User: The target is an aminopeptidase P family protein: MSSFSIISHKIDPTRDQVARKPDGSIDDNDRVEIGPTDIAFAEWAALGLSPPNLERMRSTRLQRIVSQLRKRDYAGVLCFDPLNIRYATDSSNMHIWITHNPSRAVFVSADGYVVLWDFHRCGHLSEHLPLVNEIRTDGAGFYYFVAGDQEKAVAKGFAGQIEELLRTHAGKNRRLAVDKIEIPGLRALDAAGIKICNGMQLMEHARAIKGIDEINAMRCSLATCEIAAAKMRQLLRPGIAETELWSVLHAENIARGGEWIETRRLLARGQILGCRKQGREG
The starting minibinder is: MRFLNRLLDLFLEEQKKEEEENGDVVENLEELLERARRRLAKEMGIDDELEKIFFRIVAKQLYQIYKKF

Co-folded model of the target and the binder:
């Protein structure tokens, strides 16, 4: 839970309904951090669950990334995957949106220097995170498919930022793990003399084994899931659609401030060999 | 509530055993969870087919939560 912002998004008809910038103009309300709701906190307290130690969790996660970088002799890791950005920084925003529209990235050097690129006007949401050494919001130089004629210039500009970070923090080492990046960005990094390595593999190893604070946070999430499961059980009957059950799980989770839950249909394991196409989009 | 918490405990046990034997559990995590799920289903004595399906549906949420952390 972020200690920086505890501002509730409770509906209050006596309050201005529109977020405003310092100059008084309308601002996007999505720039306010949202955490667990009162329902979740009350349920966790009733069960005797404690929140994780966030400072320890963040430090442990950063050290796991650094350890993996050093083990592989990589200069750093560059992440665009929203789960990897959150793992490295404890900063999240627009998780579904940025899977298609790359607006956020993180760089972590092998010496533990952390740079977060964020969408313009969103930098304040992460200022409370002391392990993030820099926040850059001067334009996401990796939003290439909308850049038109400027695609090469934008990609080169971002690659130049990465090259400068490697020069500052990594000496002559140019091995950079990257979890994913659009093709123009990949080519620009390569043209800048950067040897690109498998960052998804690195981050999966860093994230695979959870520490005590992560386990404690998971127990809170599982408590919510169990409450939802009890309601799903009451509806369980032959012929019910899996999405009816999923809708209950999803509703209870969102009411408590939880993230979007992707549907996983029960796979036909050890059954008829005929293939069934999954539904799409979660 | 307690069966998902118990499932997590069993999953962590399977991870510890695998780590001690092989040193790297990353590629096996989903199988380790399936081992834990089978152990828990045996502990709970789940015989009814509708209950088995329900348990599988709910148990899959643990892995998705785990992967998000």
């Amino acid at each position: 839970m972020s200690s920086f912002s505890i501002i509730s998004h409770k509906i209050d008809p006596t309050r201005d309904q529109v977020a405003r910038k310092p100059d008084g103009s309308i601002d996007d309300n999505d720039r306010v951090e949202i955490g667990p709701t009162d329902i979740a906190f009350a349920e966790w307290a009733a069960l005797g669950l404690s929140p994780p130690n966030l400072e320890r969790m963040r430090s442990t996660r950063l050290q796991r990334i650094v350890s993996q970088l050093r083990k592989r002799d990589y200069a750093g890791v560059l992440c665009f995957d929203p789960l990897n950005i959150r793992y490295a920084t404890d900063s999240s925003n627009m998780h579904i949106w940025i899977t298609h529209n790359p607006s956020r990235a993180v760089f972590v050097s092998a010496d533990g220097y952390v740079v977060l690129w964020d969408f313009h006007r969103c930098g304040h949401l992460s200022e409370h995170l002391p392990l993030v050494n820099e926040i850059r919001t001067d334009g996401a130089g990796f939003y290439y498919f909308v850049a038109g004629d400027q695609e090469k210039a934008v990609a080169k500009g971002f690659a130049g930022q990465i090259e400068e970070l490697l020069r500052t923090h990594a000496g002559k080492n140019r091995r950079l793990a990257v979890d994913k990046i659009e093709i123009p960005g990949l080519r620009a990094l390569d043209a800048a003399g950067i040897k690109i390595c498998n960052g998804m593999q690195l981050m999966e190893h860093a994230r695979a084994i959870k520490g005590i604070d992560e386990i404690n946070a998971m127990r809170c999430s599982l408590a919510t899931c169990e409450i939802a499961a009890a309601k799903m059980r009451q509806l369980l009957r032959p012929g019910i659609a899996e999405t009816e059950l999923w809708s209950v799980l999803h509703a209870e989770n969102i009411a408590r401030g939880g993230e979007w839950i992707e549907t996983r249909r029960l796979l036909a394991r050890g059954q008829i060999l005929g293939c069934r196409k999954q539904g799409r989009e979660g | 509530m307690r069966f998902l918490n118990r499932l997590l405990d069993l999953f962590l046990e399977e991870q510890k055993k695998e780590e001690e034997e092989n040193g790297d559990v990353v590629e096996n995590l989903e199988e380790l969870l399936e081992r834990a799920r089978r152990r828990l289903a045996k502990e709970m004595g789940i015989d009814d087919e509708l209950e088995k399906i329900f348990f599988r549906i709910v148990a899959k949420q643990l892995y998705q939560i785990y992967k998000k952390f």
How does it sit?

Reply: Mainly on its first and third helices. Binder L4, L8, L62 and I65 cover a nonpolar stretch around target M218, L222 and C225, while binder D9, E51 and K67 form salt bridges with target R219, R233 and E204, respectively. All structures and binding effects here are computed, not measured. Each trial modifies the baseline, the best design so far.

User: Would K60F/Y66I be a stronger or weaker candidate?

Reply: Neither; predicted binding seems equivalent, so the baseline stays. Binder F60 gains contact with target T263, R269 and L273. Binder I66 still meets target M218 but lacks tyrosine's hydrogen bond to the target's A208 backbone. Gain and loss may cancel.

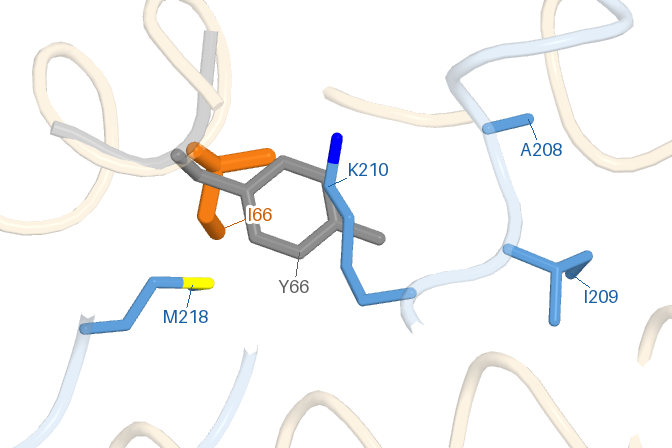
Y66I is shown with the old side chain gray, the new one orange, and target A208, I209, K210 and M218 blue. Here and below, any dashes link polar atoms that lie close in one sampled model; the text follows the consensus of the predictions, so the two can differ.

User: True or false: F69L binds less tightly than the baseline.

Reply: False; modelled binding is roughly equal, and the binder keeps F69. Leucine preserves the backbone hydrogen bond to target R61 and contact with M218, exchanging target A217 for K210. A smaller nonpolar residue apparently suffices at this terminus.

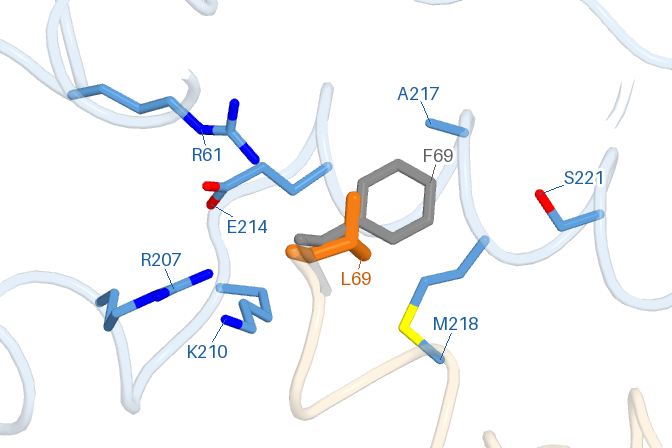
F69L is shown with target R61, K210, A217 and M218.

User: How would you describe the impact of R2Y/L4K?

Reply: Strongly negative, by prediction, so both are dropped. Binder position 2 only grazes target E226 either way. Binder K4, in the first helix, keeps leucine's contacts with target L222, C225 and E226, but several third-helix contacts disappear. Burying a charge there may be costly, though neither substitution is tried alone.

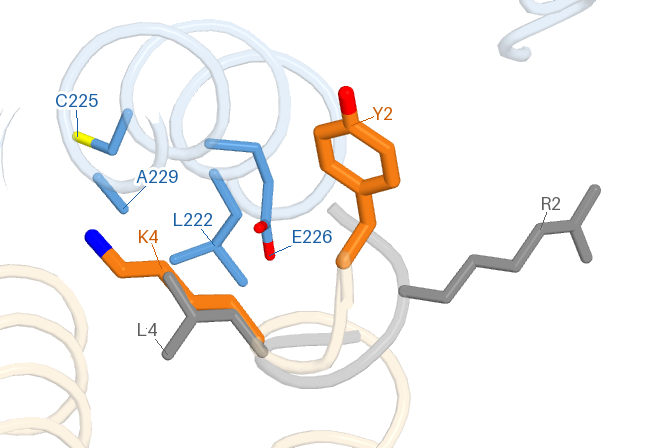
R2Y/L4K is shown with target L222, C225, E226 and A229.

User: Would L12H/Q64T make a stronger or weaker binder?

Reply: Weaker, the prediction suggests, so the baseline stands. Binder L12 rests against target I215, which histidine hardly reaches. Binder position 64 merely shifts from brushing target E262 to brushing T263. Lost nonpolar packing on the first helix is a plausible cause, but the two effects cannot be separated.

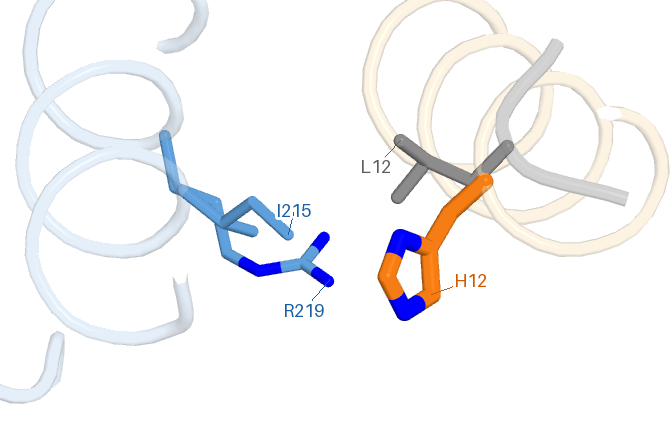
L12H is shown with target I215 and R219.

User: True or false: Q61I loosens binding.

Reply: False; it is predicted to bind more tightly and becomes the baseline. In the binder's third helix, glutamine lies against target C225 and L249. Isoleucine keeps both and adds target M232. This nonpolar patch probably suits a hydrocarbon better than an amide, which must shed water to sit there.

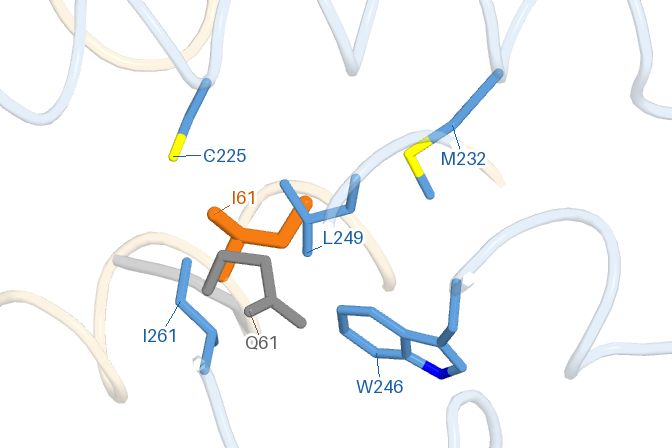
Q61I is shown with target C225, M232, W246, L249 and I261.

User: What impact does L8F/K67R have?

Reply: Negligible in the prediction, so neither is kept. Binder F8 adds target I215 to leucine's contacts with M218, R219 and L222. Binder R67, positive like lysine, retains the salt bridge to target E204 and the backbone hydrogen bond to R207.

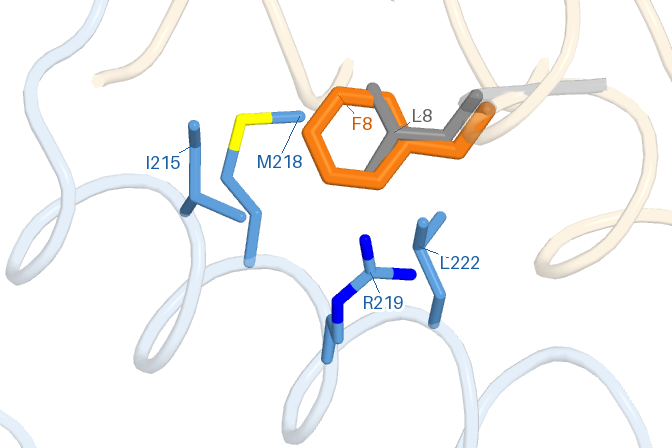
L8F is shown with target I215, M218, R219 and L222.

User: Is N5Y/L62Q a stronger or weaker candidate?

Reply: Much weaker, as modelled, and it is discarded. Binder N5 hydrogen-bonds to target R219; tyrosine instead bonds to the backbone of target R219 and A223 and adds packing. Binder L62 sits against target L222, whereas glutamine only skims it, and binder Y66 loses some contacts. A polar residue at 62 may unsettle the third helix, although the tyrosine could also contribute.

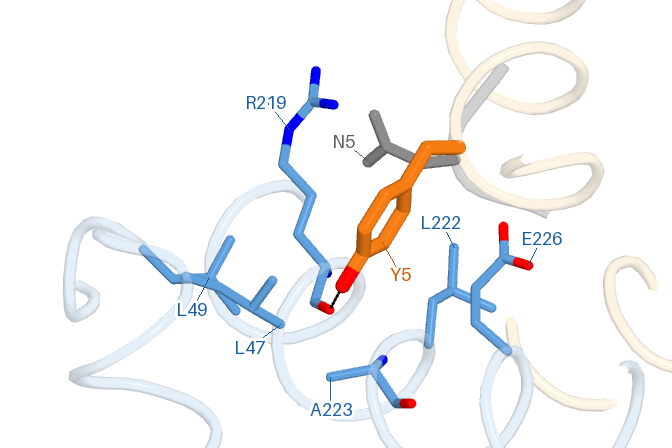
N5Y is shown with target R219, L222, A223 and E226.

User: True or false: R37V/I53K binds less tightly than the baseline.

Reply: True, predicted binding falls, so neither carries forward. Binder position 37, in the second helix, has no stable target contact either way. Binder I53 touches target L267, and lysine gives that up. The loss may explain the result, but an effect of valine on the binder's own helix is also possible.

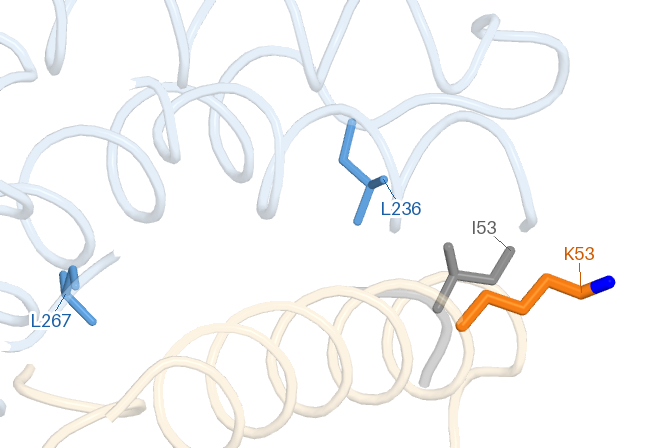
I53K is shown with target L236 and L267.

User: How does F3N/Y66Q affect binding?

Reply: The expected effect is negative, leaving the baseline unchanged. Both positions keep their backbone hydrogen bonds, but binder N3 loses packing against target R233, and binder Q66 loses tyrosine's side-chain contacts with target A208, K210 and M218. The earlier isoleucine variant kept that M218 contact and held level, so nonpolar packing may matter here, though both trials include another substitution.

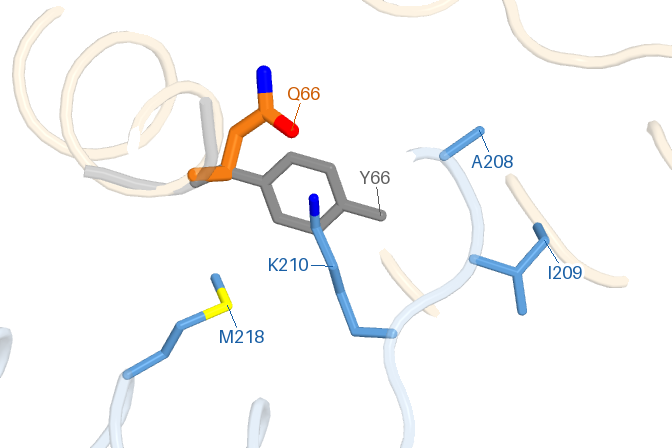
Y66Q is shown with target A208, I209, K210 and M218.

User: Would L4F be stronger or weaker?

Reply: Neither; computed binding is similar, so the binder keeps L4. Phenylalanine retains target L222, C225 and E226 and reaches A229, but binder I61 and I65 lose some packing. The larger ring may gain its contact at its neighbours' expense.

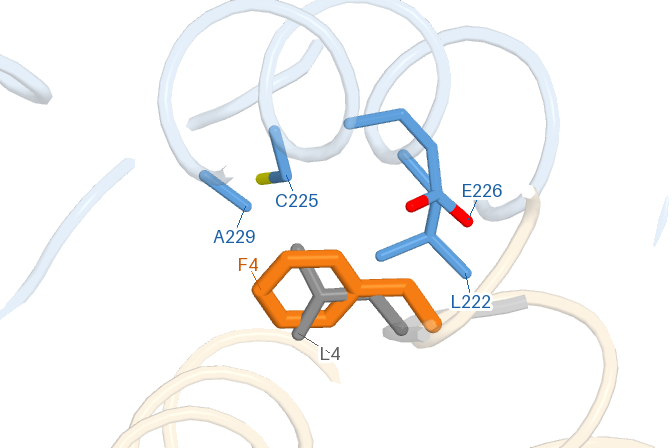
L4F is shown with target L222, C225, E226 and A229.

User: True or false: L8F alone weakens binding.

Reply: False; predicted binding is about equal, and the binder keeps L8. The ring again adds target I215 to M218, R219 and L222. Leucine apparently covers this patch well enough, and the matching outcomes suggest that K67R has little effect either.

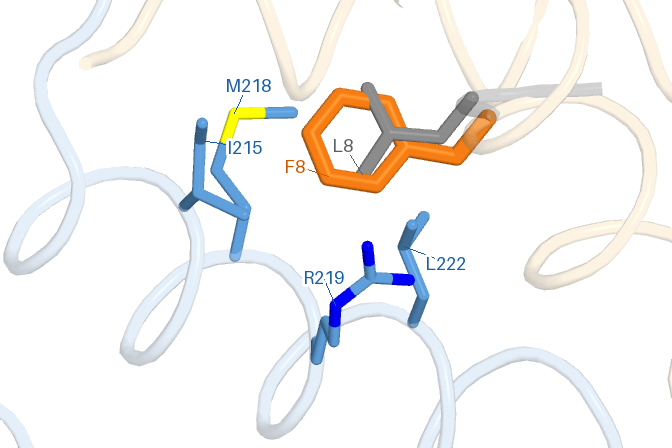
L8F is shown beside target I215, M218, R219 and L222.

User: How would you describe the effect of Q15I/V26A?

Reply: Positive, according to the prediction, and both join Q61I in the baseline. Binder position 15 only brushes target I209 before and after. In the loop after the first helix, binder A26 keeps valine's contact with target H205 but loses A208. Binder D24 gains a hydrogen bond to target H205, binder N5 gains one to target E226, and binder E19 meets target I209. The smaller residue may let the loop settle, but neither substitution can take sole credit.

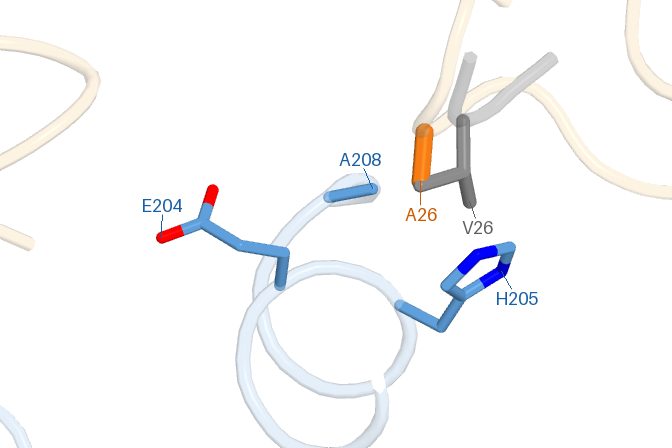
V26A is shown with target E204, H205 and A208.

User: Would D24E/L33G be a stronger or weaker candidate?

Reply: Far weaker, by prediction, so the baseline holds. Binder D24 forms a salt bridge with target K71 and a hydrogen bond with H205; the longer glutamate keeps neither. Binder position 33 has no lasting target contact in either form, but glycine could destabilize the second helix. Either change, or both, may be responsible.

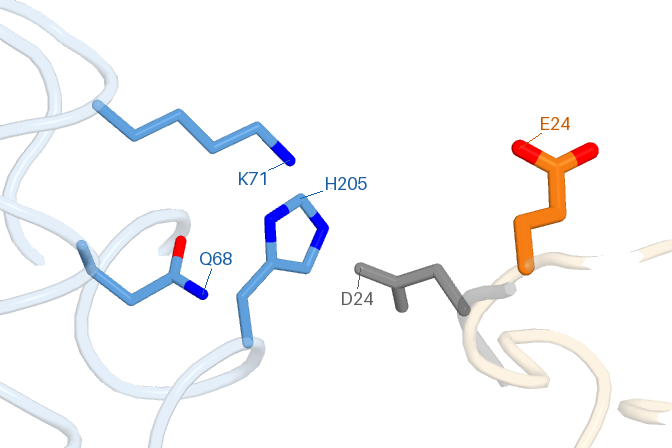
D24E is shown with target Q68, K71 and H205.

User: True or false: D9S/K68E binds less tightly.

Reply: False; modelled binding is roughly unchanged, and neither is adopted. Binder S9 replaces the salt bridge to target R219 with a hydrogen bond. Binder E68 loses the salt bridge to target E259, but touches L83 and keeps its backbone hydrogen bonds to target R86 and R207. These two salt bridges appear replaceable.

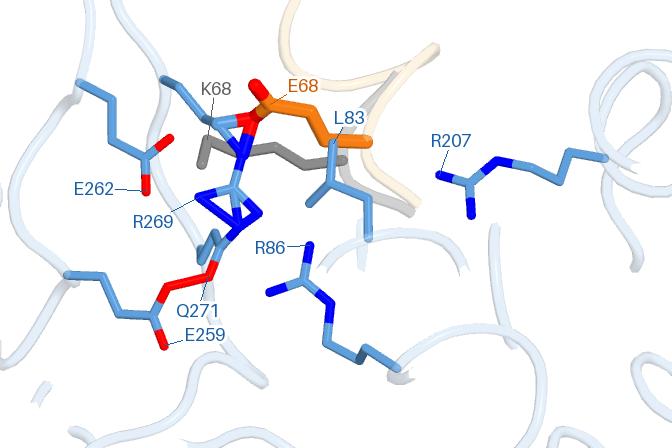
K68E is shown with target L83, R86, R207 and E259.

User: Which design is best overall?

Reply: The predictions favor the starting design with Q15I/V26A/Q61I: MRFLNRLLDLFLEEIKKEEEENGDVAENLEELLERARRRLAKEMGIDDELEKIFFRIVAKILYQIYKKF

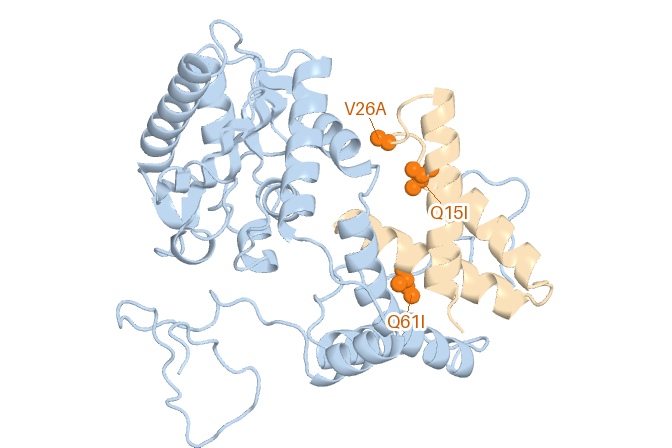
The whole complex is shown with the target pale blue, the binder pale orange, and the Q15I/V26A/Q61I side chains as orange spheres.

User: What does this target want from a binder?

Reply: The predictions favor nonpolar side chains at binder 4, 8, 12, 61, 62 and 65, facing the target helix that carries I215, M218, L222 and C225. Isoleucine at 61 is the clearest single gain, while enlarging leucine to phenylalanine at 4 or 8 brings no evident benefit. Around that core, they favor nonpolar contact from binder 3, 53 and 66, and a loop with D24 reaching target K71 and H205, in a binder carrying both I15 and A26. Binder 9, 67, 68 and 69 tolerate the alternatives tried.

They disfavor charged or polar replacements at binder 3, 4, 12, 53, 62 and 66, and lengthening D24 while putting glycine in the second helix. Those cautions all come from paired substitutions, so each position's share remains an inference.